The binder covered a mostly helical face of the DnaA C-terminal domain-containing protein, together with a loop near the end of that target's chain. The surface mixed nonpolar side chains with polar and positively charged ones, and the binder was a nanobody, a single antibody domain with three variable loops, CDR1 to CDR3. All structures and effects described here were computed from predicted complexes, and none was measured.

Target sequence: MNDKEKELWRVIDNVIKCCAIELQNGELSITREDVLGKSRAENLVMARCMVVEQMIHAGFSITTIATVLNRTVSAVRHLSKMSYTYISTSRVYRLATAQATLLNKDVEPICI

Starting nanobody: QVQLVESGGGLVQPGGSLRLSCAASRSISNFYMEGWYRQAPGKERESVASHYSFGFTDYADSVKGRFTISRDNAKNTVYLQMNSLKPEDTAVYYCTTVNVRRRSASWGQGTQVTVSS

Predicted structure:
Amino acid sequence: MNDKEKELWRVIDNVIKCCAIELQNGELSITREDVLGKSRAENLVMARCMVVEQMIHAGFSITTIATVLNRTVSAVRHLSKMSYTYISTSRVYRLATAQATLLNKDVEPICI
Amino acid sequence: QVQLVESGGGLVQPGGSLRLSCAASRSISNFYMEGWYRQAPGKERESVASHYSFGFTDYADSVKGRFTISRDNAKNTVYLQMNSLKPEDTAVYYCTTVNVRRRSASWGQGTQVTVSS
């Protein structure tokens, strides 16, 4: 895995960490495979939404995000729109977003 | 980059009140979140109160009804009004600001709050 891919996965892993912390028991209940998977469980949908938003703000292109998540560009845009809904409805999502931003502020954007 | 300085901590008896202040070095009116976290010895840092630029305010269950976060934009200052203080509120309190779009976040150095008879 080259250095650019390591930075990209650092963003995803930091989001996973923040989402796991907010699940109260502190156990890692969300894996990379869960994020890449197709489960519609709300905590996994939230994690995907947050990955998309954090990657966008880190400067990754929608095409790069879609490739990494093994999803269409349209699906990535949908996840981005859903993030606004979770911001308005979920305290856990709001706090995890703040925590992920603290962890991801130094990640450099890359294109794949 | 925003510098944050907390003040207003101290020793207070149970049932008392304190008002914490967090002075920012520049305007924070467009930031995603300004908030207060606390950390008691041997415990994880936890969110106490958060104010979001889109109008939401969150409180930890343990402080709801007792603590109030507020902001004075003219002074670039965030406040935490703490009423009906309990020994369990004893902690170092930290102010934070987060700007998601600019990928910036800051912590203050903390202010000690001790609730003891």

Residues are numbered sequentially along each chain rather than by an antibody scheme. At the outset, CDR1 and CDR2 lay around the target's Ile87, Arg91 and Arg94, while CDR3 spanned its His57, Thr101 and Leu102. Each design was made from, and compared with, the parent sequence, meaning the best one so far.

The sequence containing Y32K/Y59D was predicted to bind the target more loosely. In CDR1, Tyr32 had rested against the target's Ile87, Thr97 and Ala98 and hydrogen-bonded to the backbone of its Arg94, whereas Tyr59 in CDR2 had only grazed target Arg91. No reliable pose emerged. A charged lysine plausibly suited the largely nonpolar patch poorly, although either substitution could have been responsible.

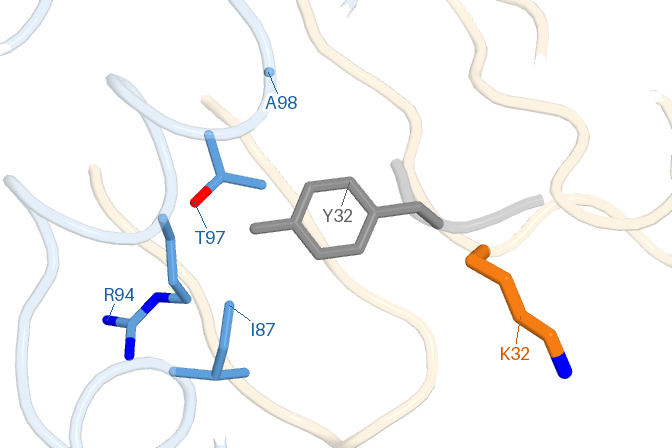
Y32K is overlaid on the parent pose near Ile87, Arg94, Thr97 and Ala98, with the old side chain gray, the new one orange and target residues blue. Each close-up shows one of several predicted models, with close polar atoms joined by dashes; only those that persist from model to model count as bonds in the text.

Checked in silico, A105W looked like a downgrade. The small Ala105 of CDR3 had sat against the target's Leu102, and with tryptophan there the nanobody could not be placed with confidence. The bulky ring probably had too little room beside the helix.

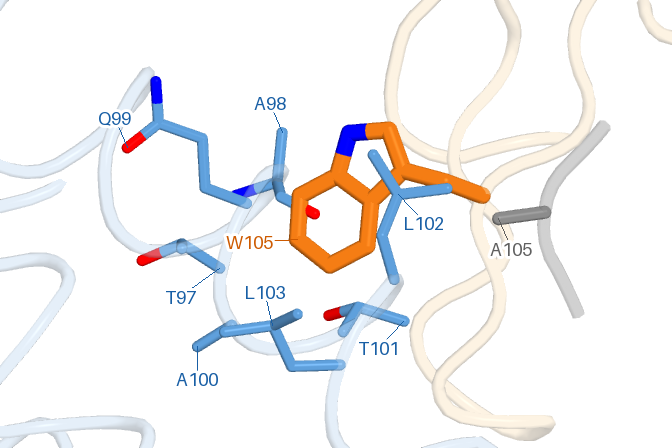
A105W is overlaid on the parent pose beside target Ala98, Thr101 and Leu102.

Given D58N/R101E, the model expected diminished binding. Asp58 in CDR2 had touched the target's Arg91 and formed a salt bridge with its Arg94, while Arg101 in CDR3 had leaned on target His57. The variant's placement was uncertain. Asparagine keeps aspartate's shape but lacks its charge, so losing the salt bridge was a reasonable suspect, as was the charge reversal in CDR3.

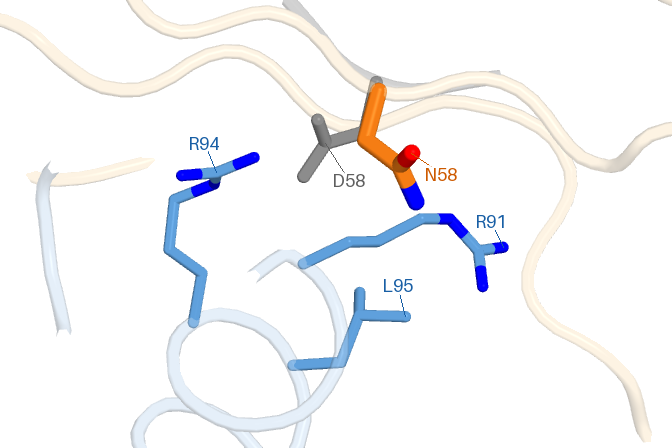
D58N is overlaid on the parent pose near target Arg91, Arg94 and Leu95.

With F56Q/V100D applied, the predicted grip on the target stayed about the same. In CDR2, Gln56 kept phenylalanine's contact with target Arg94 but not with Ser88. In CDR3, Asp100 gave up valine's packing on target His57 and Thr101. The pose shifted, and the binder's Met33 and Arg103 also lost interactions. These losses did not explain the even outcome, and the parent sequence was retained.

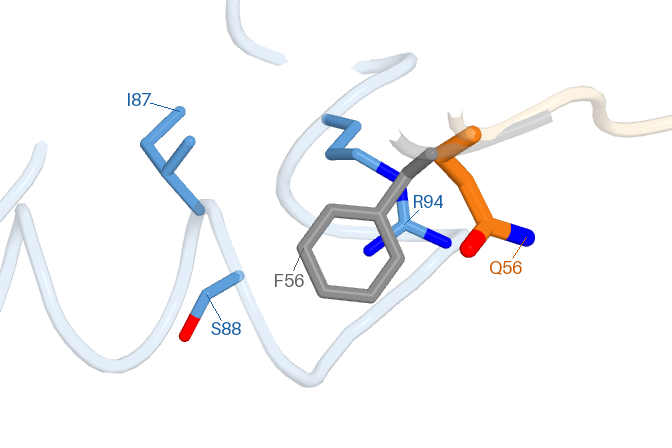
F56Q is shown with target Ile87, Ser88 and Arg94.

The sequence containing F56L/D58E/R101T/R103D was predicted to hold the target less tightly. Arg103 in CDR3 had lain against the target's His57, Ala58 and Lys105 and hydrogen-bonded to the backbone at its Asn104 and Val107. A short, acidic aspartate would be unlikely to reproduce that reach. However, the other substitutions also altered contacting residues, and without a dependable pose none could be singled out.

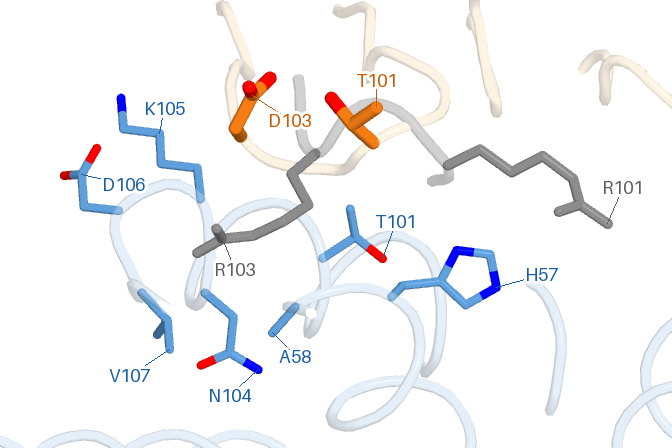
R103D and R101T are shown near target His57, Ala58, Asn104 and Lys105.

On computational checking, Y32I/D58Q appeared to be a step down. Isoleucine removed the binder's aromatic ring from the target's Ile87, Thr97 and Ala98, and glutamine removed the charge that had paired with target Arg94. Either loss might have accounted for the lack of a convincing pose.

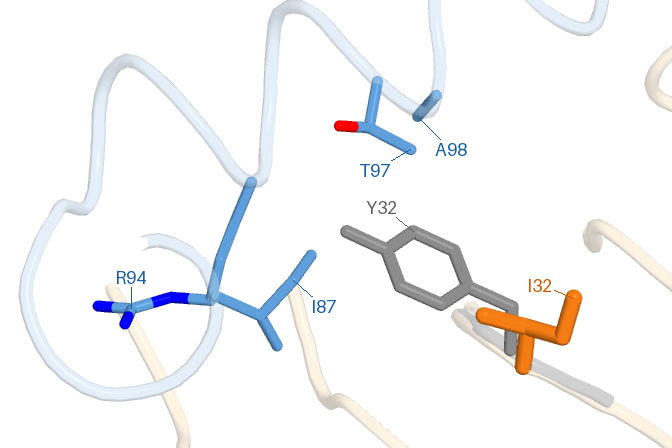
Y32I is overlaid on the parent pose near target Ile87, Arg94, Thr97 and Ala98.

For T96V/R103Y, the model expected greatly improved binding. At the base of CDR3, Thr96 had made no consistent contact, but Val96 packed against the target's Leu102, as did the binder's Val98. Tyr103 gave up arginine's hydrogen bonds to the target backbone and lay against target His57, Ala58, Asn104 and Lys105, while binder Met33 loosened from target Ala98. Better nonpolar packing and less positive charge near Lys105 may both have helped, though their shares could not be separated. This design became the parent sequence.

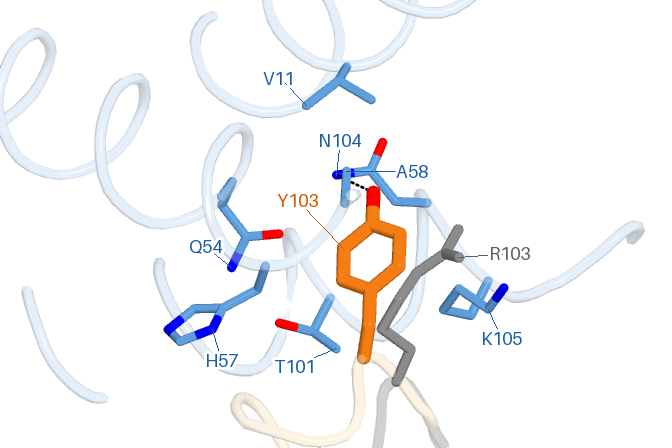
R103Y is shown with target Gln54, His57, Ala58, Asn104 and Lys105.

When A105W was applied to this new parent sequence, predicted binding weakened sharply. Once again, replacing the alanine that faced target Leu102 left no trustworthy pose. Seeing this in both backgrounds supported the inference that the space was too tight for tryptophan.

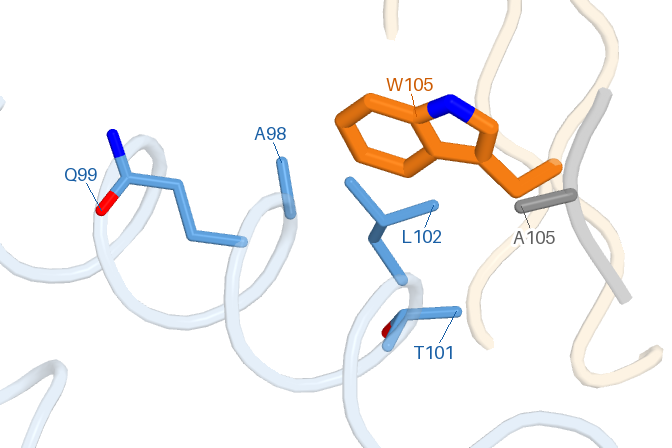
A105W is shown with target Ala98, Gln99, Thr101 and Leu102.

The sequence containing Y32G/Y52L/F56W/S104G was predicted to bind far more loosely. Gly32 had no side chain to cover the target's Ile87 and Thr97. In CDR2, Leu52 met target Gln99 instead of Arg94 and Leu95, and Trp56 left target Ser88 and Arg94 to brush Ile21. Binder position 104 remained marginal. The nanobody shifted, making new contacts through its Met33 and Val100 but losing those of its Ser47, Phe54 and Asp58. Removing the tyrosine rings may have unseated it, though the substitutions were not tested separately.

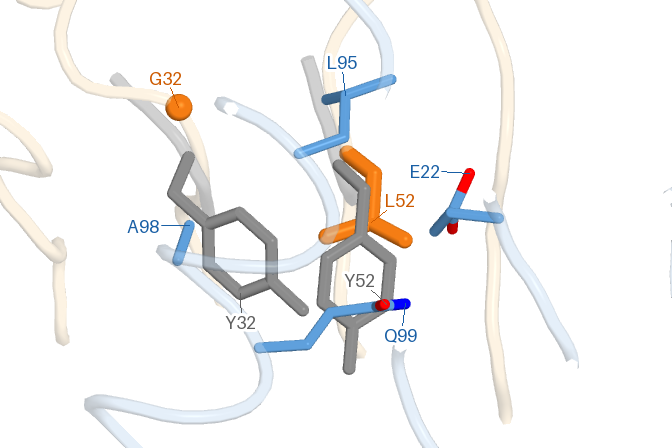
Y32G and Y52L are shown near target Leu95, Ala98 and Gln99, with the old binder overlaid on the new pose.

Assessed in silico, V100L looked like an upgrade. The binder's Val100 had been touching only target His57. Leu100 also reached the target's Thr97 and Thr101, and its backbone hydrogen-bonded to His57. Nearby, binder Tyr103 gained a hydrogen bond to target Gln54 and packed on Gln54 and Thr101, although binder Val96 slipped off target Leu102. The longer nonpolar side chain apparently filled the space between the helices and helped seat the loop. V100L was carried forward.

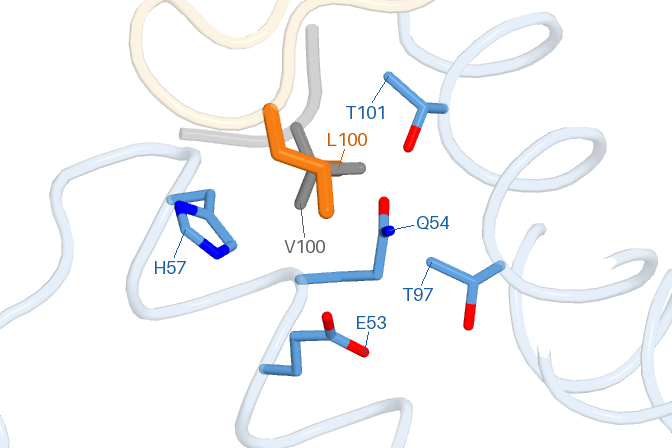
V100L is shown with target Gln54, His57, Thr97 and Thr101.

Given Y32F/S53I/F54Y/F56I, the model anticipated stronger binding. Phe32 preserved the packing on target Ile87, Thr97 and Ala98 without tyrosine's hydrogen bond, suggesting that the ring mattered more than the hydroxyl. In CDR2, Ile53 reached target Ile87 where serine had made no lasting contact, Tyr54 drew back from Ile87, and Ile56 still met target Ser88 and Arg94. Farther away, binder Val96 regained target Leu102, framework Trp107 packed on target Val107, and binder Tyr103 traded packing on target Asn104 for a backbone hydrogen bond to Lys105. The credit belonged to the set, which entered the parent sequence together.

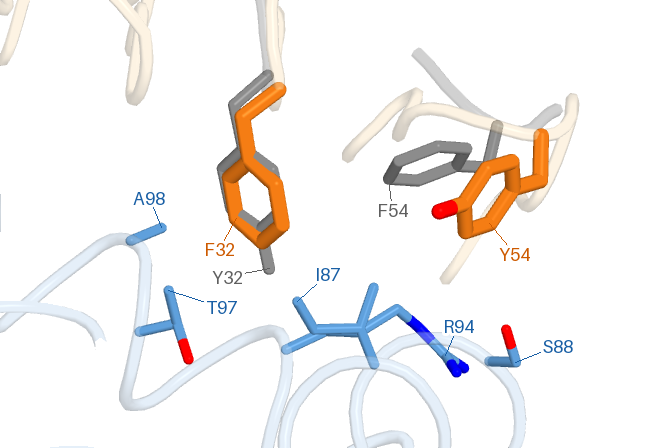
Y32F and F54Y are shown with target Ile87, Ser88, Arg94, Thr97 and Ala98.

With I56L/L100V, the hold on the target was predicted to weaken. Leu56 touched the same target residues as isoleucine had. Val100, however, lost target Thr97 and Thr101 and the hydrogen bond to His57, and binder Tyr103 left target Gln54 and Thr101 for Asn104. Because this mirrored the earlier gain from V100L, the shorter side chain was the likelier cause.

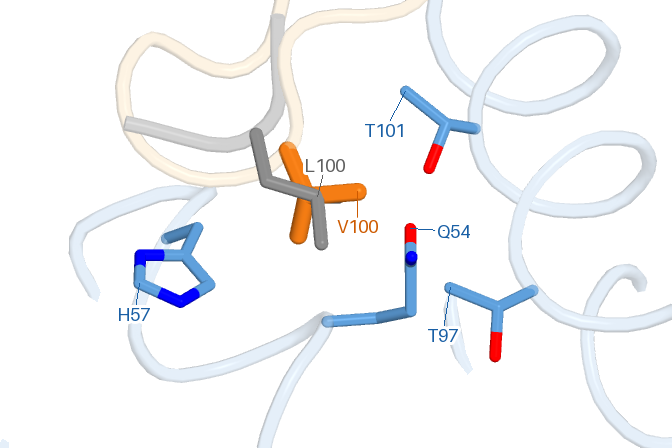
L100V is shown with target Gln54, His57, Thr97 and Thr101.

The sequence containing I56P was expected to bind less tightly. Pro56 still touched the target's Arg94 but no longer its Ser88, and binder Ile53 came away from target Ile87. Proline restricts the backbone, so it may have bent CDR2 enough to disturb a neighbor's packing as well as its own.

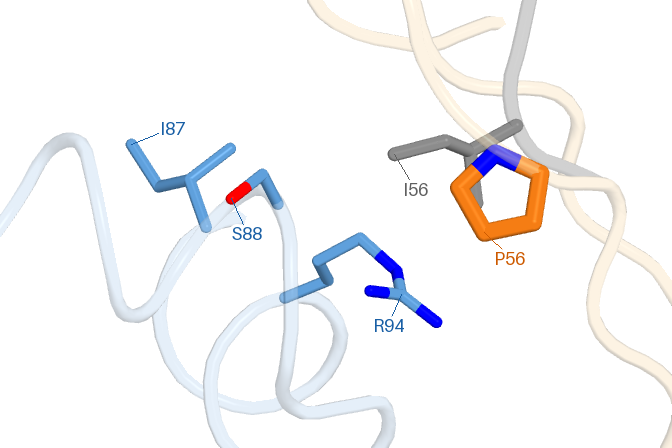
I56P is shown with target Ile87, Ser88 and Arg94.

Evaluated computationally, Y52A looked like a major downgrade. The binder's Tyr52 had packed against target Arg94, whereas alanine made no stable contact, and binder Leu100 also lost target Thr101. An aromatic ring can lie along an arginine's chain and flat charged tip, and a methyl group probably could not replace that support.

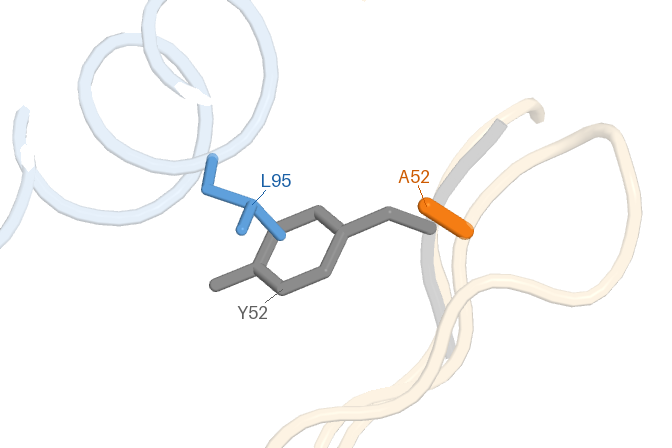
Y52A is shown near target Leu95, with the old binder overlaid on the new pose.

Given Y52R, the model expected greatly diminished binding. The tyrosine against target Arg94 was again removed, and this time no credible pose was found. A positive charge near the target's Arg91 and Arg94 would probably be repelled. Together with the alanine result, this suggested that the site favored the ring itself, since a long side chain was no substitute.

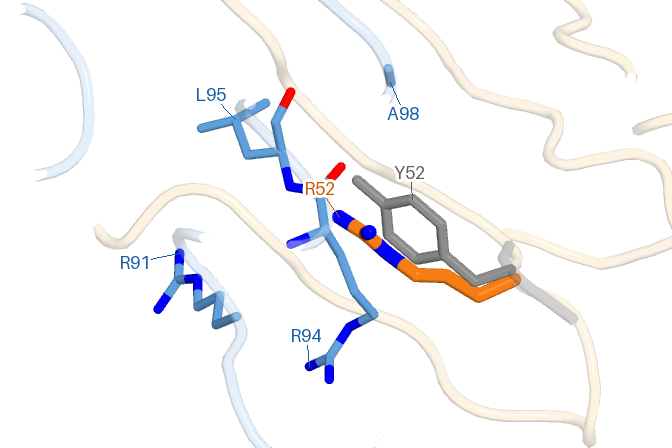
Y52R is overlaid on the parent pose near target Arg91, Arg94, Leu95 and Ala98.

When V96M/L100T/R101H/Y103T was applied, predicted binding fell steeply. Threonines replaced the binder's Leu100 and Tyr103, which had covered the target around Gln54, His57 and Thr101. Methionine lengthened the side chain facing target Leu102, and histidine replaced an arginine that by then only skimmed target His57. Lost CDR3 packing was a plausible cause, but the pose was too uncertain to confirm it.

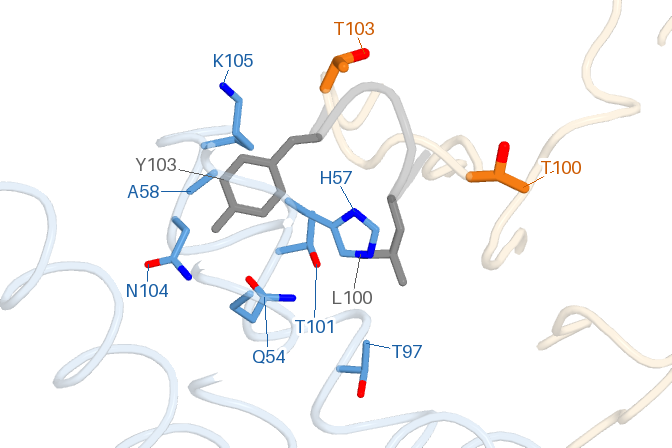
Y103T and L100T are overlaid on the parent pose near target Gln54, His57, Thr101 and Lys105.

The sequence containing L100T/R101Y was predicted to bind much more loosely. Thr100 kept its packing and backbone hydrogen bond with target His57 but fell short of target Thr97 and Thr101. Tyr101, like the arginine before it, hardly met the target. Binder Ala105 picked up target Lys105 as Tyr103 lost it, and binder Trp107 left target Val107. The hydrogen bond alone thus seemed insufficient without leucine's reach, although R101Y may have contributed.

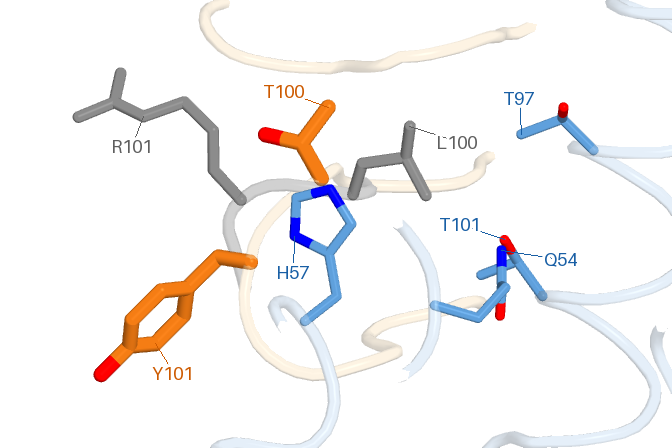
L100T and R101Y are shown with target Gln54, His57, Thr97 and Thr101.

Checked in silico, M33I appeared to be a large step down. Met33 in CDR1 had only brushed the target's Ala98, yet the isoleucine variant had no well-defined pose. So faint a contact did not explain the result. Possibly the branched side chain disturbed the nanobody's own packing.

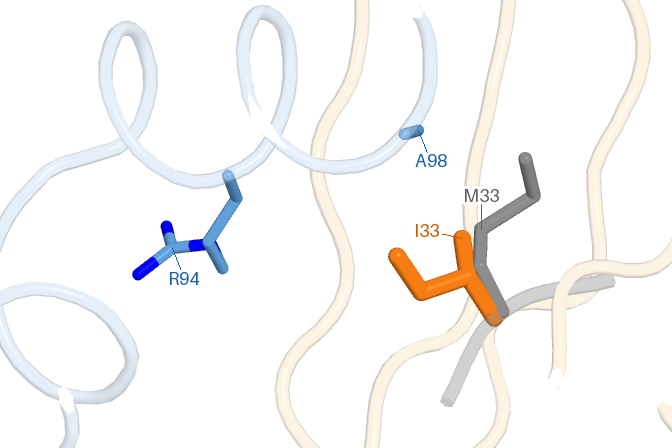
M33I is shown near target Arg94 and Ala98.

For F32L/D58E/V96T/S106I, the model expected much poorer binding. Leu32 removed the ring facing target Ile87, Thr97 and Ala98, Glu58 lengthened the partner of target Arg94, and Thr96 put a hydroxyl beside target Leu102. Ile106 replaced a CDR3 serine that had scarcely reached target Val107. With no secure placement, the loss could not be assigned to any one substitution.

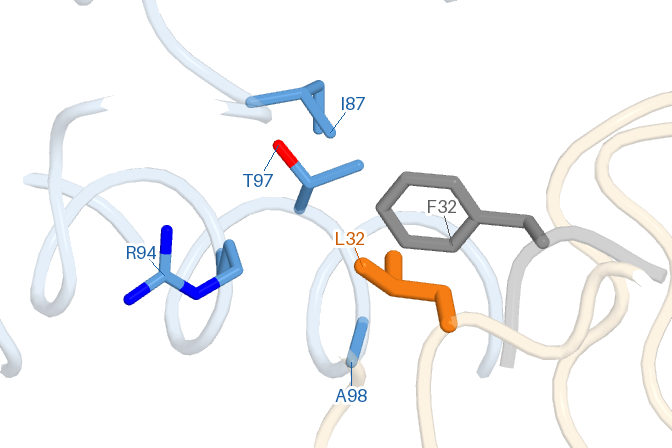
F32L is shown with target Ile87, Arg94, Thr97 and Ala98.

The best design overall carried Y32F/S53I/F54Y/F56I/T96V/V100L/R103Y. It had a confidently modelled interface and was predicted to bind far better than the starting nanobody.

Final nanobody: QVQLVESGGGLVQPGGSLRLSCAASRSISNFFMEGWYRQAPGKERESVASHYIYGITDYADSVKGRFTISRDNAKNTVYLQMNSLKPEDTAVYYCVTVNLRRYSASWGQGTQVTVSS

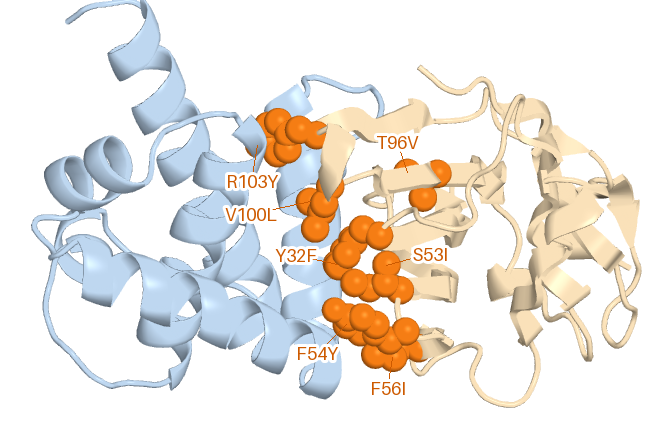
The final complex shows the target in pale blue and the binder in pale orange, with side chains that differ from the start as orange spheres.

Around the target's Ile87 and Arg94, the predictions favored an aromatic ring at binder position 32, tyrosine at 52, and isoleucines at 53 and 56. They also favored keeping Asp58 paired with target Arg94, although that aspartate was never replaced alone. Around the target's His57 and Thr101, they favored leucine at binder position 100 for its nonpolar reach and tyrosine at 103 for packing and hydrogen bonding. Target Leu102 was best covered by the binder's compact Val96, Val98 and Ala105, with framework Trp107 and Tyr94 extending the contact onto the target's terminal loop.

The predictions argued against alanine or arginine at binder position 52, proline at 56, tryptophan at 105 and isoleucine in place of Met33. Less conclusively, because other substitutions came with them, they disfavored nonaromatic residues at 32 and threonine at 100 or 103. Overall, the modelled interface favored closely fitted aromatic and nonpolar side chains, with a negative charge facing the target's arginines.